The target is a hydrogenase maturation protease from the Patescibacteria group.

Target sequence: MKVYIVGNPLVKVDSLPFKLLPKLRKEFPEVRFEEADPTENFIPENDSIIIDTVVGIDHVRLFTDLDEFVPFSSVSAHDYDLGLHLQLLKKLGKIISVSILGIPISIDVSGKKKVMELLHSLFNRSARNPDVSS

Starting minibinder, 68 residues: SLERDKRINKFIDNLFNLIYEYLKKKGKLSDEEIDKILDSQRDIFFIAVKKHGKKEAYKLAFAVIDDV

Predicted complex (target, then binder):
Amino acid sequence: MKVYIVGNPLVKVDSLPFKLLPKLRKEFPEVRFEEADPTENFIPENDSIIIDTVVGIDHVRLFTDLDEFVPFSSVSAHDYDLGLHLQLLKKLGKIISVSILGIPISIDVSGKKKVMELLHSLFNRSARNPDVSS
Amino acid sequence: SLERDKRINKFIDNLFNLIYEYLKKKGKLSDEEIDKILDSQRDIFFIAVKKHGKKEAYKLAFAVIDDV
């Protein structure tokens, strides 16, 4: 299973997913966590998860429909547009499906717990039925 | 800086490769016509990225794609 962390760790509002990364690697040692820059020829694997800071959400949220994500990515704190980038890759047939795990600009212990719960759920479903992801 | 400009141009090169691939797949334009369009757009994209950030280049990319 592949999980990408996108954003700029040097930008305060963007740094939270990167601060979670040590705990994520420890909790999921079998998962391939990779930092990614959408502007550096980024093409995610099909059925991968992208963790991203999303402005305008109150809670940790999973986006499985790219059309629902694009409005949030257009007003994001990033200097790039992850939603439009992924739409372009989809138009080209370079990706079929990816999920975005949206992190609010701030979370508490409850939000961190939700991240772990969602990832556990996603990895368990993927391990049980890998053919669904095609 | 010159290093930032180099990174912006590299980003634009990567984005233009995706636009080129899409326009080629669409099959309405010759390779030469696609090259002319992208050559005409490079300065616009560079200024947009330098002034407004990389996200603006994605909006321009979809505008180029939709214009065909």
């Amino acid at each position: 299973m592949k999980v990408y962390i996108v954003g700029n760790p040097l930008v305060k509002v963007d740094s939270l997913p990167f601060k979670l990364l040590p705990k994520l690697r420890k909790e999921f040692p079998e998962v391939r966590f990779e930092e990614a820059d959408p502007t550096e020829n980024f093409i995610p694997e099909n059925d991968s998860i992208i963790i991203d800071t999303v402005v305008g959400i109150d809670h940790v949220r999973l986006f499985t429909d790219l059309d629902e994500f694009v409005p949030f990515s257009s007003v994001s704190a990033h200097d790039y547009d992850l939603g439009l980038h992924l739409q372009l890759l989809k138009k080209l047939g370079k990706i079929i499906s990816v999920s975005i795990l949206g992190i609010p600009i701030s979370i508490d212990v409850s939000g961190k717990k939700k991240v772990m719960e969602l990832l556990h759920s996603l990895f368990n479903r993927s391990a049980r039925n890998p053919d669904v992801s095609s | 800086s010159l290093e930032r400009d180099k990174r912006i141009n590299k980003f634009i090169d990567n984005l233009f490769n995706l636009i080129y691939e899409y326009l080629k797949k669409k099959g309405k334009l010759s390779d030469e016509e696609i090259d002319k369009i992208l050559d005409s757009q490079r300065d616009i994209f560079f200024i947009a990225v330098k002034k407004h950030g990389k996200k603006e280049a994605y909006k321009l990319a979809f505008a180029v794609i939709d214009d065909v």

All structures and effects on binding described here are computed estimates, and none has been tested by experiment.

## Round 1: Leu18Lys and Lys55Leu

In the binder's first helix, Leu18 rests against target Leu88, Leu89, Leu92 and Lys94. In its third helix, Lys55 hydrogen-bonds to the backbone of target Ser74, Ser76 and Asp79 and lies along Asp79, Tyr80 and Asp81. Together, Leu18Lys and Lys55Leu are likely to be highly detrimental to binding, and the starting design remains the incumbent.

The variant cannot be placed reliably on the target. Either substitution could be responsible, since one brings charge to a leucine patch and the other removes it from an acidic loop.

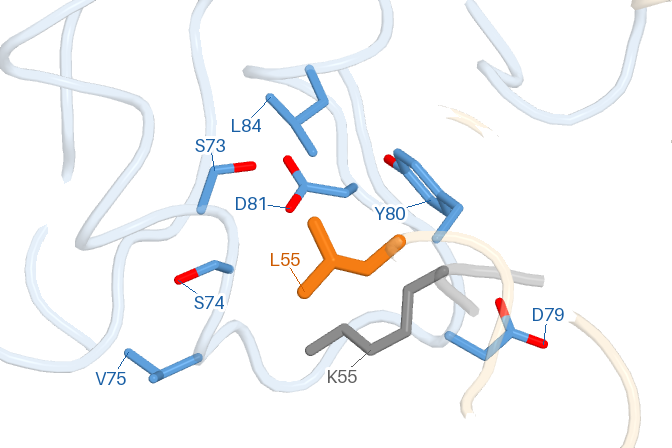
Lys55Leu near target Asp79, Tyr80 and Asp81, with the old side chain gray, the new one orange and target residues blue. Dashes in these pictures mark polar contacts in a single prediction; the description keeps to bonds found in a majority of the models.

## Round 2: Val68Asn

Val68, the binder's C-terminal residue, has no stable contact with the target. Val68Asn leaves the predicted association about the same and is not retained. Asparagine also stays clear of the target, which probably explains the indifference.

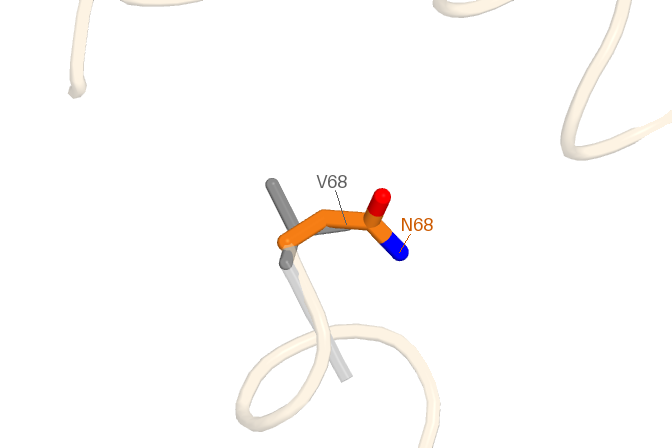
Val68Asn, with no target residue near enough to draw.

## Round 3: Glu21Asp and Lys54Tyr

Binder Glu21, in the first helix, touches target Leu92 and forms a salt bridge with Lys94. Binder Lys54, in the third, lies against target Thr39 and Asp79, hydrogen-bonding to the former and pairing backbones with the latter. In the model the two substitutions seem to help binding, and the variant becomes the incumbent.

The shorter Asp21 only grazes target Lys94, while Tyr54 spreads over target Thr39, Asp79 and Tyr80. Binder Tyr58 and Ala61 now reach target Leu88, and binder Ile65 reaches Leu92. Binder Leu18 and Tyr22 leave target Leu88 and Lys91, respectively, and binder Lys55 loses its backbone bond to Asp79. Broader nonpolar packing may outweigh the lost polar bonds, though neither substitution is tested alone.

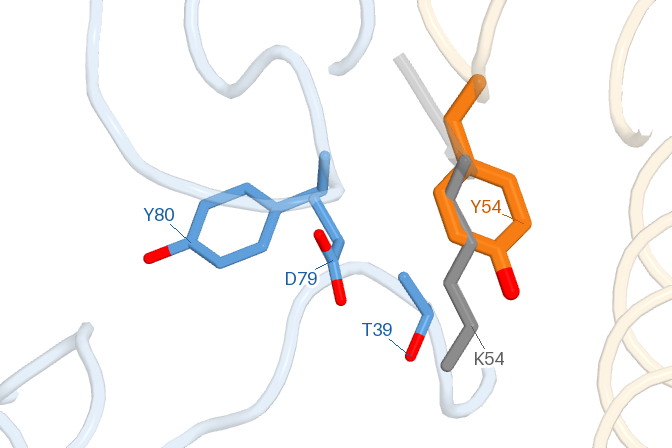
Lys54Tyr beside target Thr39, Asp79 and Tyr80.

## Round 4: Glu32Lys, Glu56Asp and Tyr58Phe

Binder Glu32, in the second helix, and Glu56, in the third, make no lasting target contact. Binder Tyr58 packs against target Leu84, His85 and Leu88 and hydrogen-bonds to His85. The combined change seems to help predicted binding, and all three substitutions enter the incumbent.

Lys32 and Asp56 remain out of contact. Phe58 gives up the hydrogen bond and sits among target Tyr80, Leu84 and His85, while binder Lys55 regains its backbone bond to Asp79. A plain ring may fit this largely nonpolar site better, but this round cannot apportion the credit.

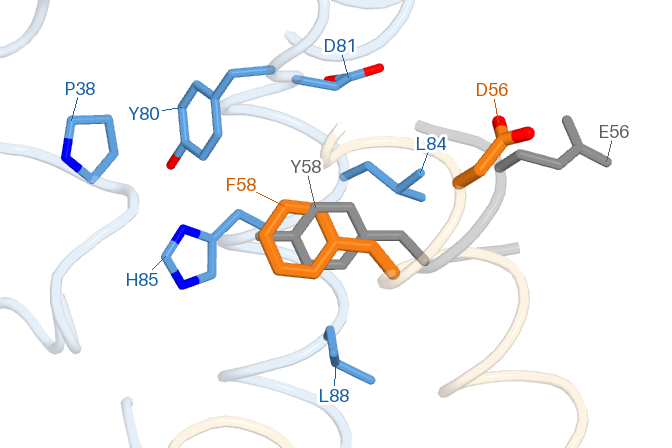
Tyr58Phe and Glu56Asp, with target residues including Tyr80, Leu84, His85 and Leu88.

## Round 5: Leu18Val and Phe62Leu

Binder Leu18 now contacts target Ile43 and Lys94, and Phe62, in the third helix, covers target Leu84, Gln87, Leu88 and Lys91. The Leu18Val, Phe62Leu variant is predicted to bind far less tightly than the incumbent and is discarded.

Val18 meets target Leu92 and Lys94, but Leu62 keeps only Leu88. New hydrogen bonds from binder Lys55 to the backbone of target Ser76 and His78 apparently do not compensate. Lost coverage of the target helix is a plausible cause, although both side chains shrink at once.

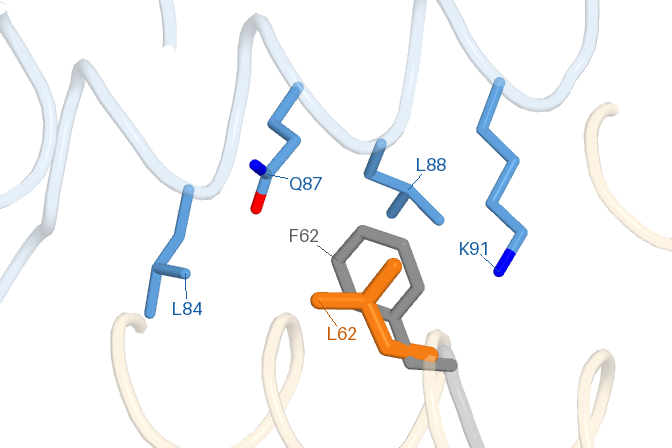
Phe62Leu facing target Leu84, Gln87, Leu88 and Lys91.

## Round 6: Leu15Lys, Leu18Glu and Tyr54Phe

In the binder's first helix, Leu15 brushes target Leu88, and Leu18 touches Ile43 and Lys94. Binder Tyr54 lies on target Thr39, Asp79 and Tyr80, now with a backbone bond to Asp79. The three substitutions are likely to be very harmful to binding, so the incumbent stands.

No dependable pose emerges. As in round 1, position 18 acquires a charge, and charged replacements for two leucines may disturb the interface or the binder's own fold. The effect of Tyr54Phe cannot be separated.

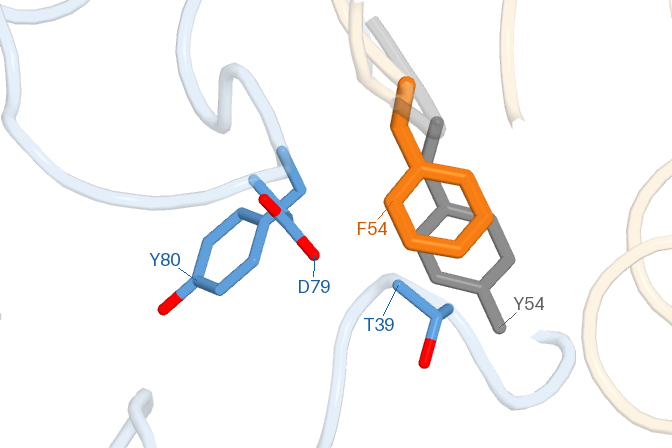
Tyr54Phe near target Thr39, Asp79 and Tyr80.

## Round 7: Phe11Tyr

Phe11, in the binder's first helix, leans on target Thr39. Phe11Tyr greatly weakens the predicted association and is dropped.

Tyr11 still contacts Thr39, and binder Leu18 gains target Leu92, so the contacts do not explain the loss. The added hydroxyl may be poorly accommodated at the tip of the ring.

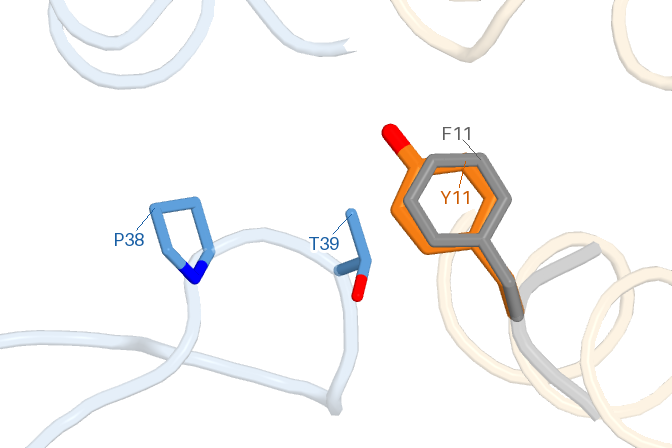
Phe11Tyr beside target Pro38 and Thr39.

## Round 8: Ala61Leu, Phe62Val and Ile65Pro

Along the binder's third helix, Ala61 touches target Leu88, Phe62 spans Leu84, Gln87, Leu88 and Lys91, and Ile65 meets Leu92. These substitutions seem to hurt modeled binding, and none is kept.

The binder adopts a different pose, in which none of the new residues holds a target contact. Proline may distort the helix, leucine may crowd the space alanine occupied, and valine cannot cover as much as an aromatic ring.

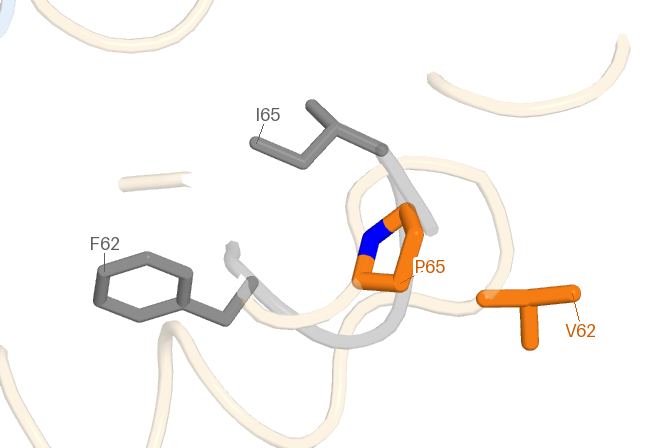
Phe62Val and Ile65Pro, with the old binder superimposed on the new pose and no target residue near enough to draw.

## Round 9: Asp31Ser

Asp31, in the binder's second helix, has no persistent target partner. The change to serine seems to do little to predicted binding, and the incumbent stays.

Ser31 is likewise out of contact. Elsewhere, binder Arg7 forms a salt bridge with target Glu40, while binder Lys25 approaches the like-charged target Lys94. These shifts may cancel or simply be minor.

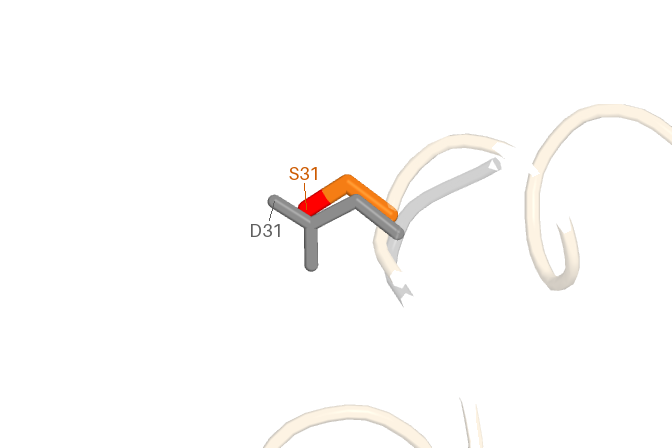
Asp31Ser, with no target residue in drawing range.

## Round 10: Leu15Met and Lys55Tyr

Binder Leu15 makes glancing contact with target Leu88, and binder Lys55 lies against target Asp79, backbone bonded to backbone. The variant carrying Leu15Met and Lys55Tyr is expected to bind much less tightly and is set aside.

Met15 is as marginal a contact as leucine was. Tyr55 keeps the backbone bond but packs against target Asp81 and Leu84. Losing a positive charge near the target's aspartates may be costly, though methionine could also contribute.

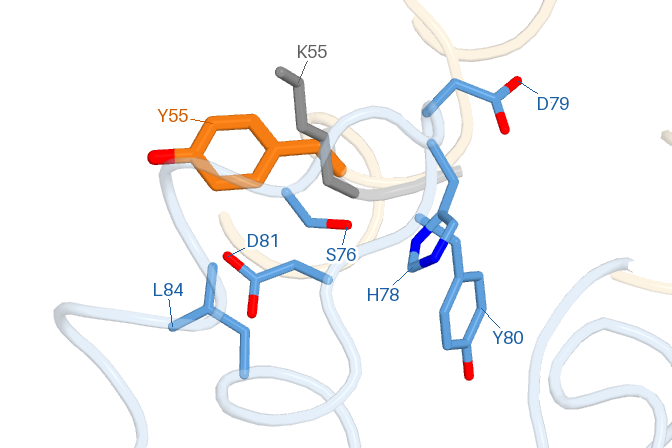
Lys55Tyr near target Asp79, Asp81 and Leu84.

## Round 11: Asn14Thr, Tyr54His and Lys55Val

Asn14, in the binder's first helix, touches target Asn41. Binder Tyr54 covers target Thr39, Asp79 and Tyr80, and binder Lys55 adjoins Asp79. The set is likely to be strongly detrimental to binding and is not adopted.

Thr14 still meets Asn41. His54 retains Thr39, Tyr80 and the backbone bond to Asp79, but no longer packs against that aspartate. Val55 shifts to target Asp81 and loses its own backbone bond. The smaller ring and the missing charge are both possible causes.

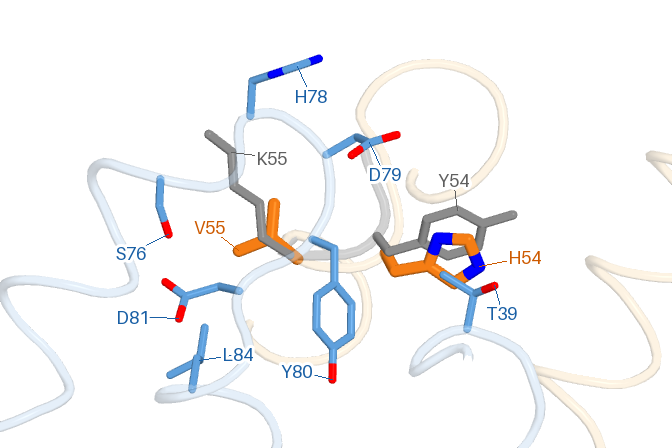
Lys55Val and Tyr54His, with target residues including Thr39, Asp79, Tyr80 and Asp81.

## Round 12: Val68Asn

Binder Val68 is still free of the target in the present incumbent. Tried on this background, Val68Asn does not appreciably alter the computed association, and valine stays. Asn68 again finds no partner, consistent with a terminus outside the interface.

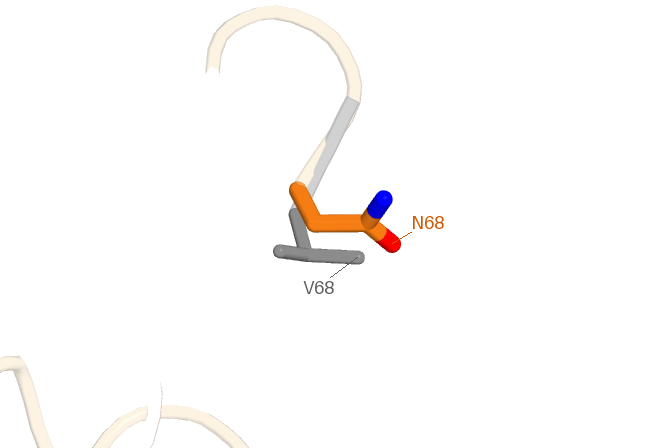
Val68Asn, with no target residue close enough to show.

## Round 13: Phe58Tyr

Binder Phe58 sits among target Tyr80, Leu84 and His85. Restoring tyrosine seems to hurt predicted binding, so phenylalanine is kept.

Tyr58 recovers the hydrogen bond to His85 and the contact with target Leu88, but leaves Tyr80, and binder Lys55 loses its backbone bond to target Asp79. This isolated reversal supports a role for Tyr58Phe in round 4. The hydroxyl's bond apparently does not repay the altered fit against the target loop.

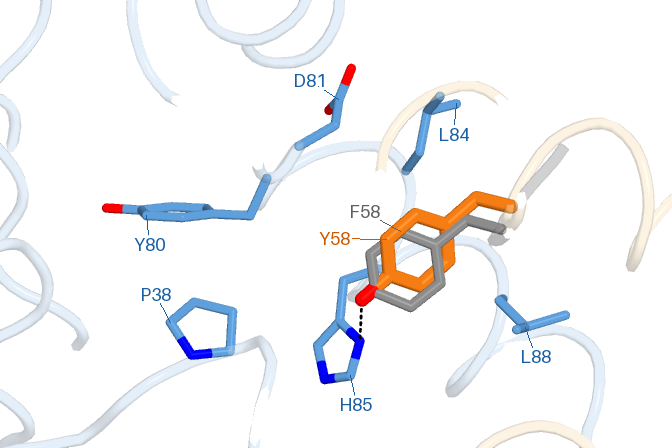
Phe58Tyr among target Tyr80, Leu84, His85 and Leu88.

## Round 14: Tyr54Arg and Ile65Glu

Binder Tyr54 rests on target Thr39, Asp79 and Tyr80, and binder Ile65 on target Leu92. The double change seems to hurt binding in the model, and the incumbent is unchanged.

Arg54 forms a salt bridge and hydrogen bonds with Asp79, Glu65 forms a salt bridge with target Lys91, and binder Lys55 bonds to the backbone of target His78. However, the former packing at both substituted positions is lost, and binder Phe11 leaves Thr39. Ion pairs that compete with water are probably a poor exchange for that packing.

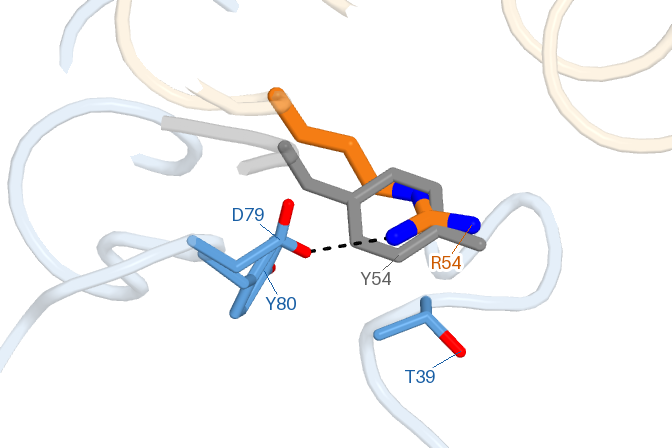
Tyr54Arg beside target Thr39, Asp79 and Tyr80.

## Round 15: Tyr54Asn

Here binder Tyr54, with its contacts to target Thr39, Asp79 and Tyr80, is replaced alone. The Tyr54Asn variant is predicted to bind far less tightly and is not carried forward.

Asn54 keeps the backbone bond to Asp79 but packs only against Tyr80, and binder Phe11 again loses Thr39. The large ring appears both to cover the target loops and to help seat Phe11.

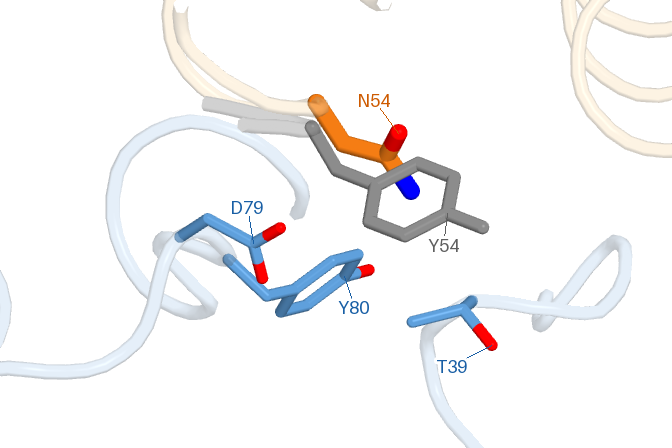
Tyr54Asn beside target Thr39, Asp79 and Tyr80.

## Round 16: Phe11Asn, Asn14Ser and Lys59Val

Binder Phe11 contacts target Thr39, binder Asn14 contacts Asn41, and binder Lys59, in the third helix, contacts Leu84. These substitutions are likely to impair binding severely, and the incumbent holds.

Asn11 hydrogen-bonds to the backbone of Thr39 and touches target Glu40, which also gains a salt bridge from binder Arg7. Ser14 stays on Asn41, while Val59 scarcely reaches Leu84. Lost nonpolar surface may outweigh the polar gains, but no single substitution can be blamed.

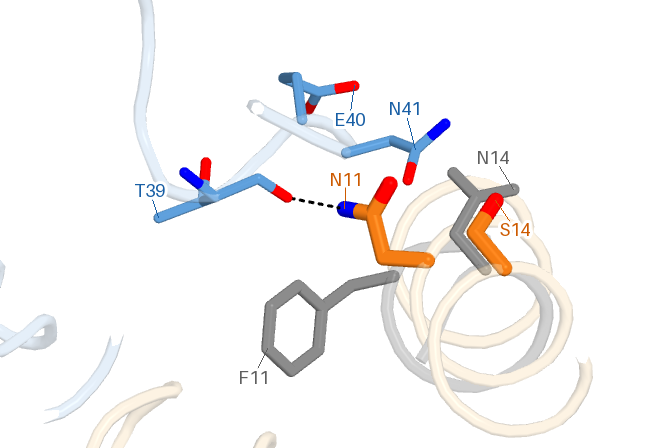
Phe11Asn and Asn14Ser along target Thr39, Glu40 and Asn41.

## Round 17: Phe11Trp

The target partner of binder Phe11 is still Thr39. Phe11Trp strengthens the predicted association and yields the new incumbent.

Trp11 keeps Thr39 and extends to target Tyr80, both packing against it and hydrogen-bonding to it. Binder Tyr54 and Lys55 lose their backbone bonds to target Asp79, and binder Lys59 leaves Leu84. The indole probably succeeds by bridging two target loops and finding a partner for its polar group, which Tyr11 does not do.

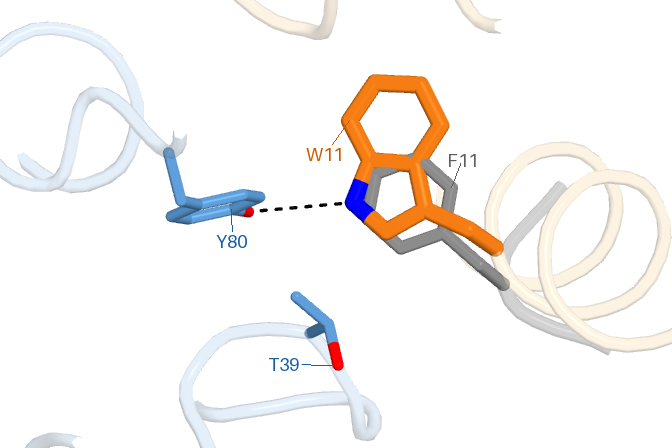
Phe11Trp beside target Thr39 and Tyr80.

## What the target favors

The best design overall carries Phe11Trp, Glu21Asp, Glu32Lys, Lys54Tyr, Glu56Asp and Tyr58Phe. It is predicted to bind far better than the starting design, through a confidently modeled interface.

Final sequence: SLERDKRINKWIDNLFNLIYDYLKKKGKLSDKEIDKILDSQRDIFFIAVKKHGYKDAFKLAFAVIDDV

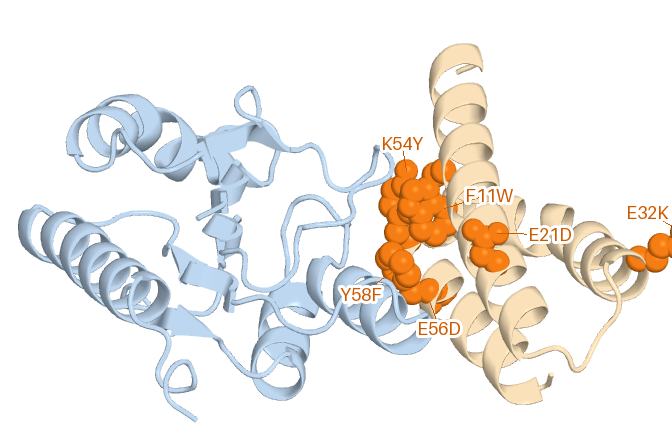
The final complex, with the target pale blue, the binder pale orange and side chains that differ from the start as orange spheres.

The predictions favor large aromatic side chains over target Thr39 and Tyr80, namely tryptophan at binder position 11 and tyrosine at 54. Phenylalanine is preferred to tyrosine at 58, where it joins target Tyr80 to Leu84, His85 and Leu88. The rest of that target helix, from Gln87 to Leu92, is covered by binder Ala61, Phe62, Ile65 and Tyr22, suggesting a need for closely fitted, mostly nonpolar side chains. At the margins, binder Asn14 meets target Asn41, Leu18 meets Lys94, and Asp66 forms a salt bridge with Lys91.

The models disfavor tyrosine at binder position 11, asparagine at 54, and trading packing for additional polar bonds. Variants that replace Leu18 or Lys55, or shrink Phe62, also fare poorly, although these changes always come with others and Lys55 is not among the final contacts. The substitutions tried at binder positions 31 and 68, away from the interface, are predicted to matter little.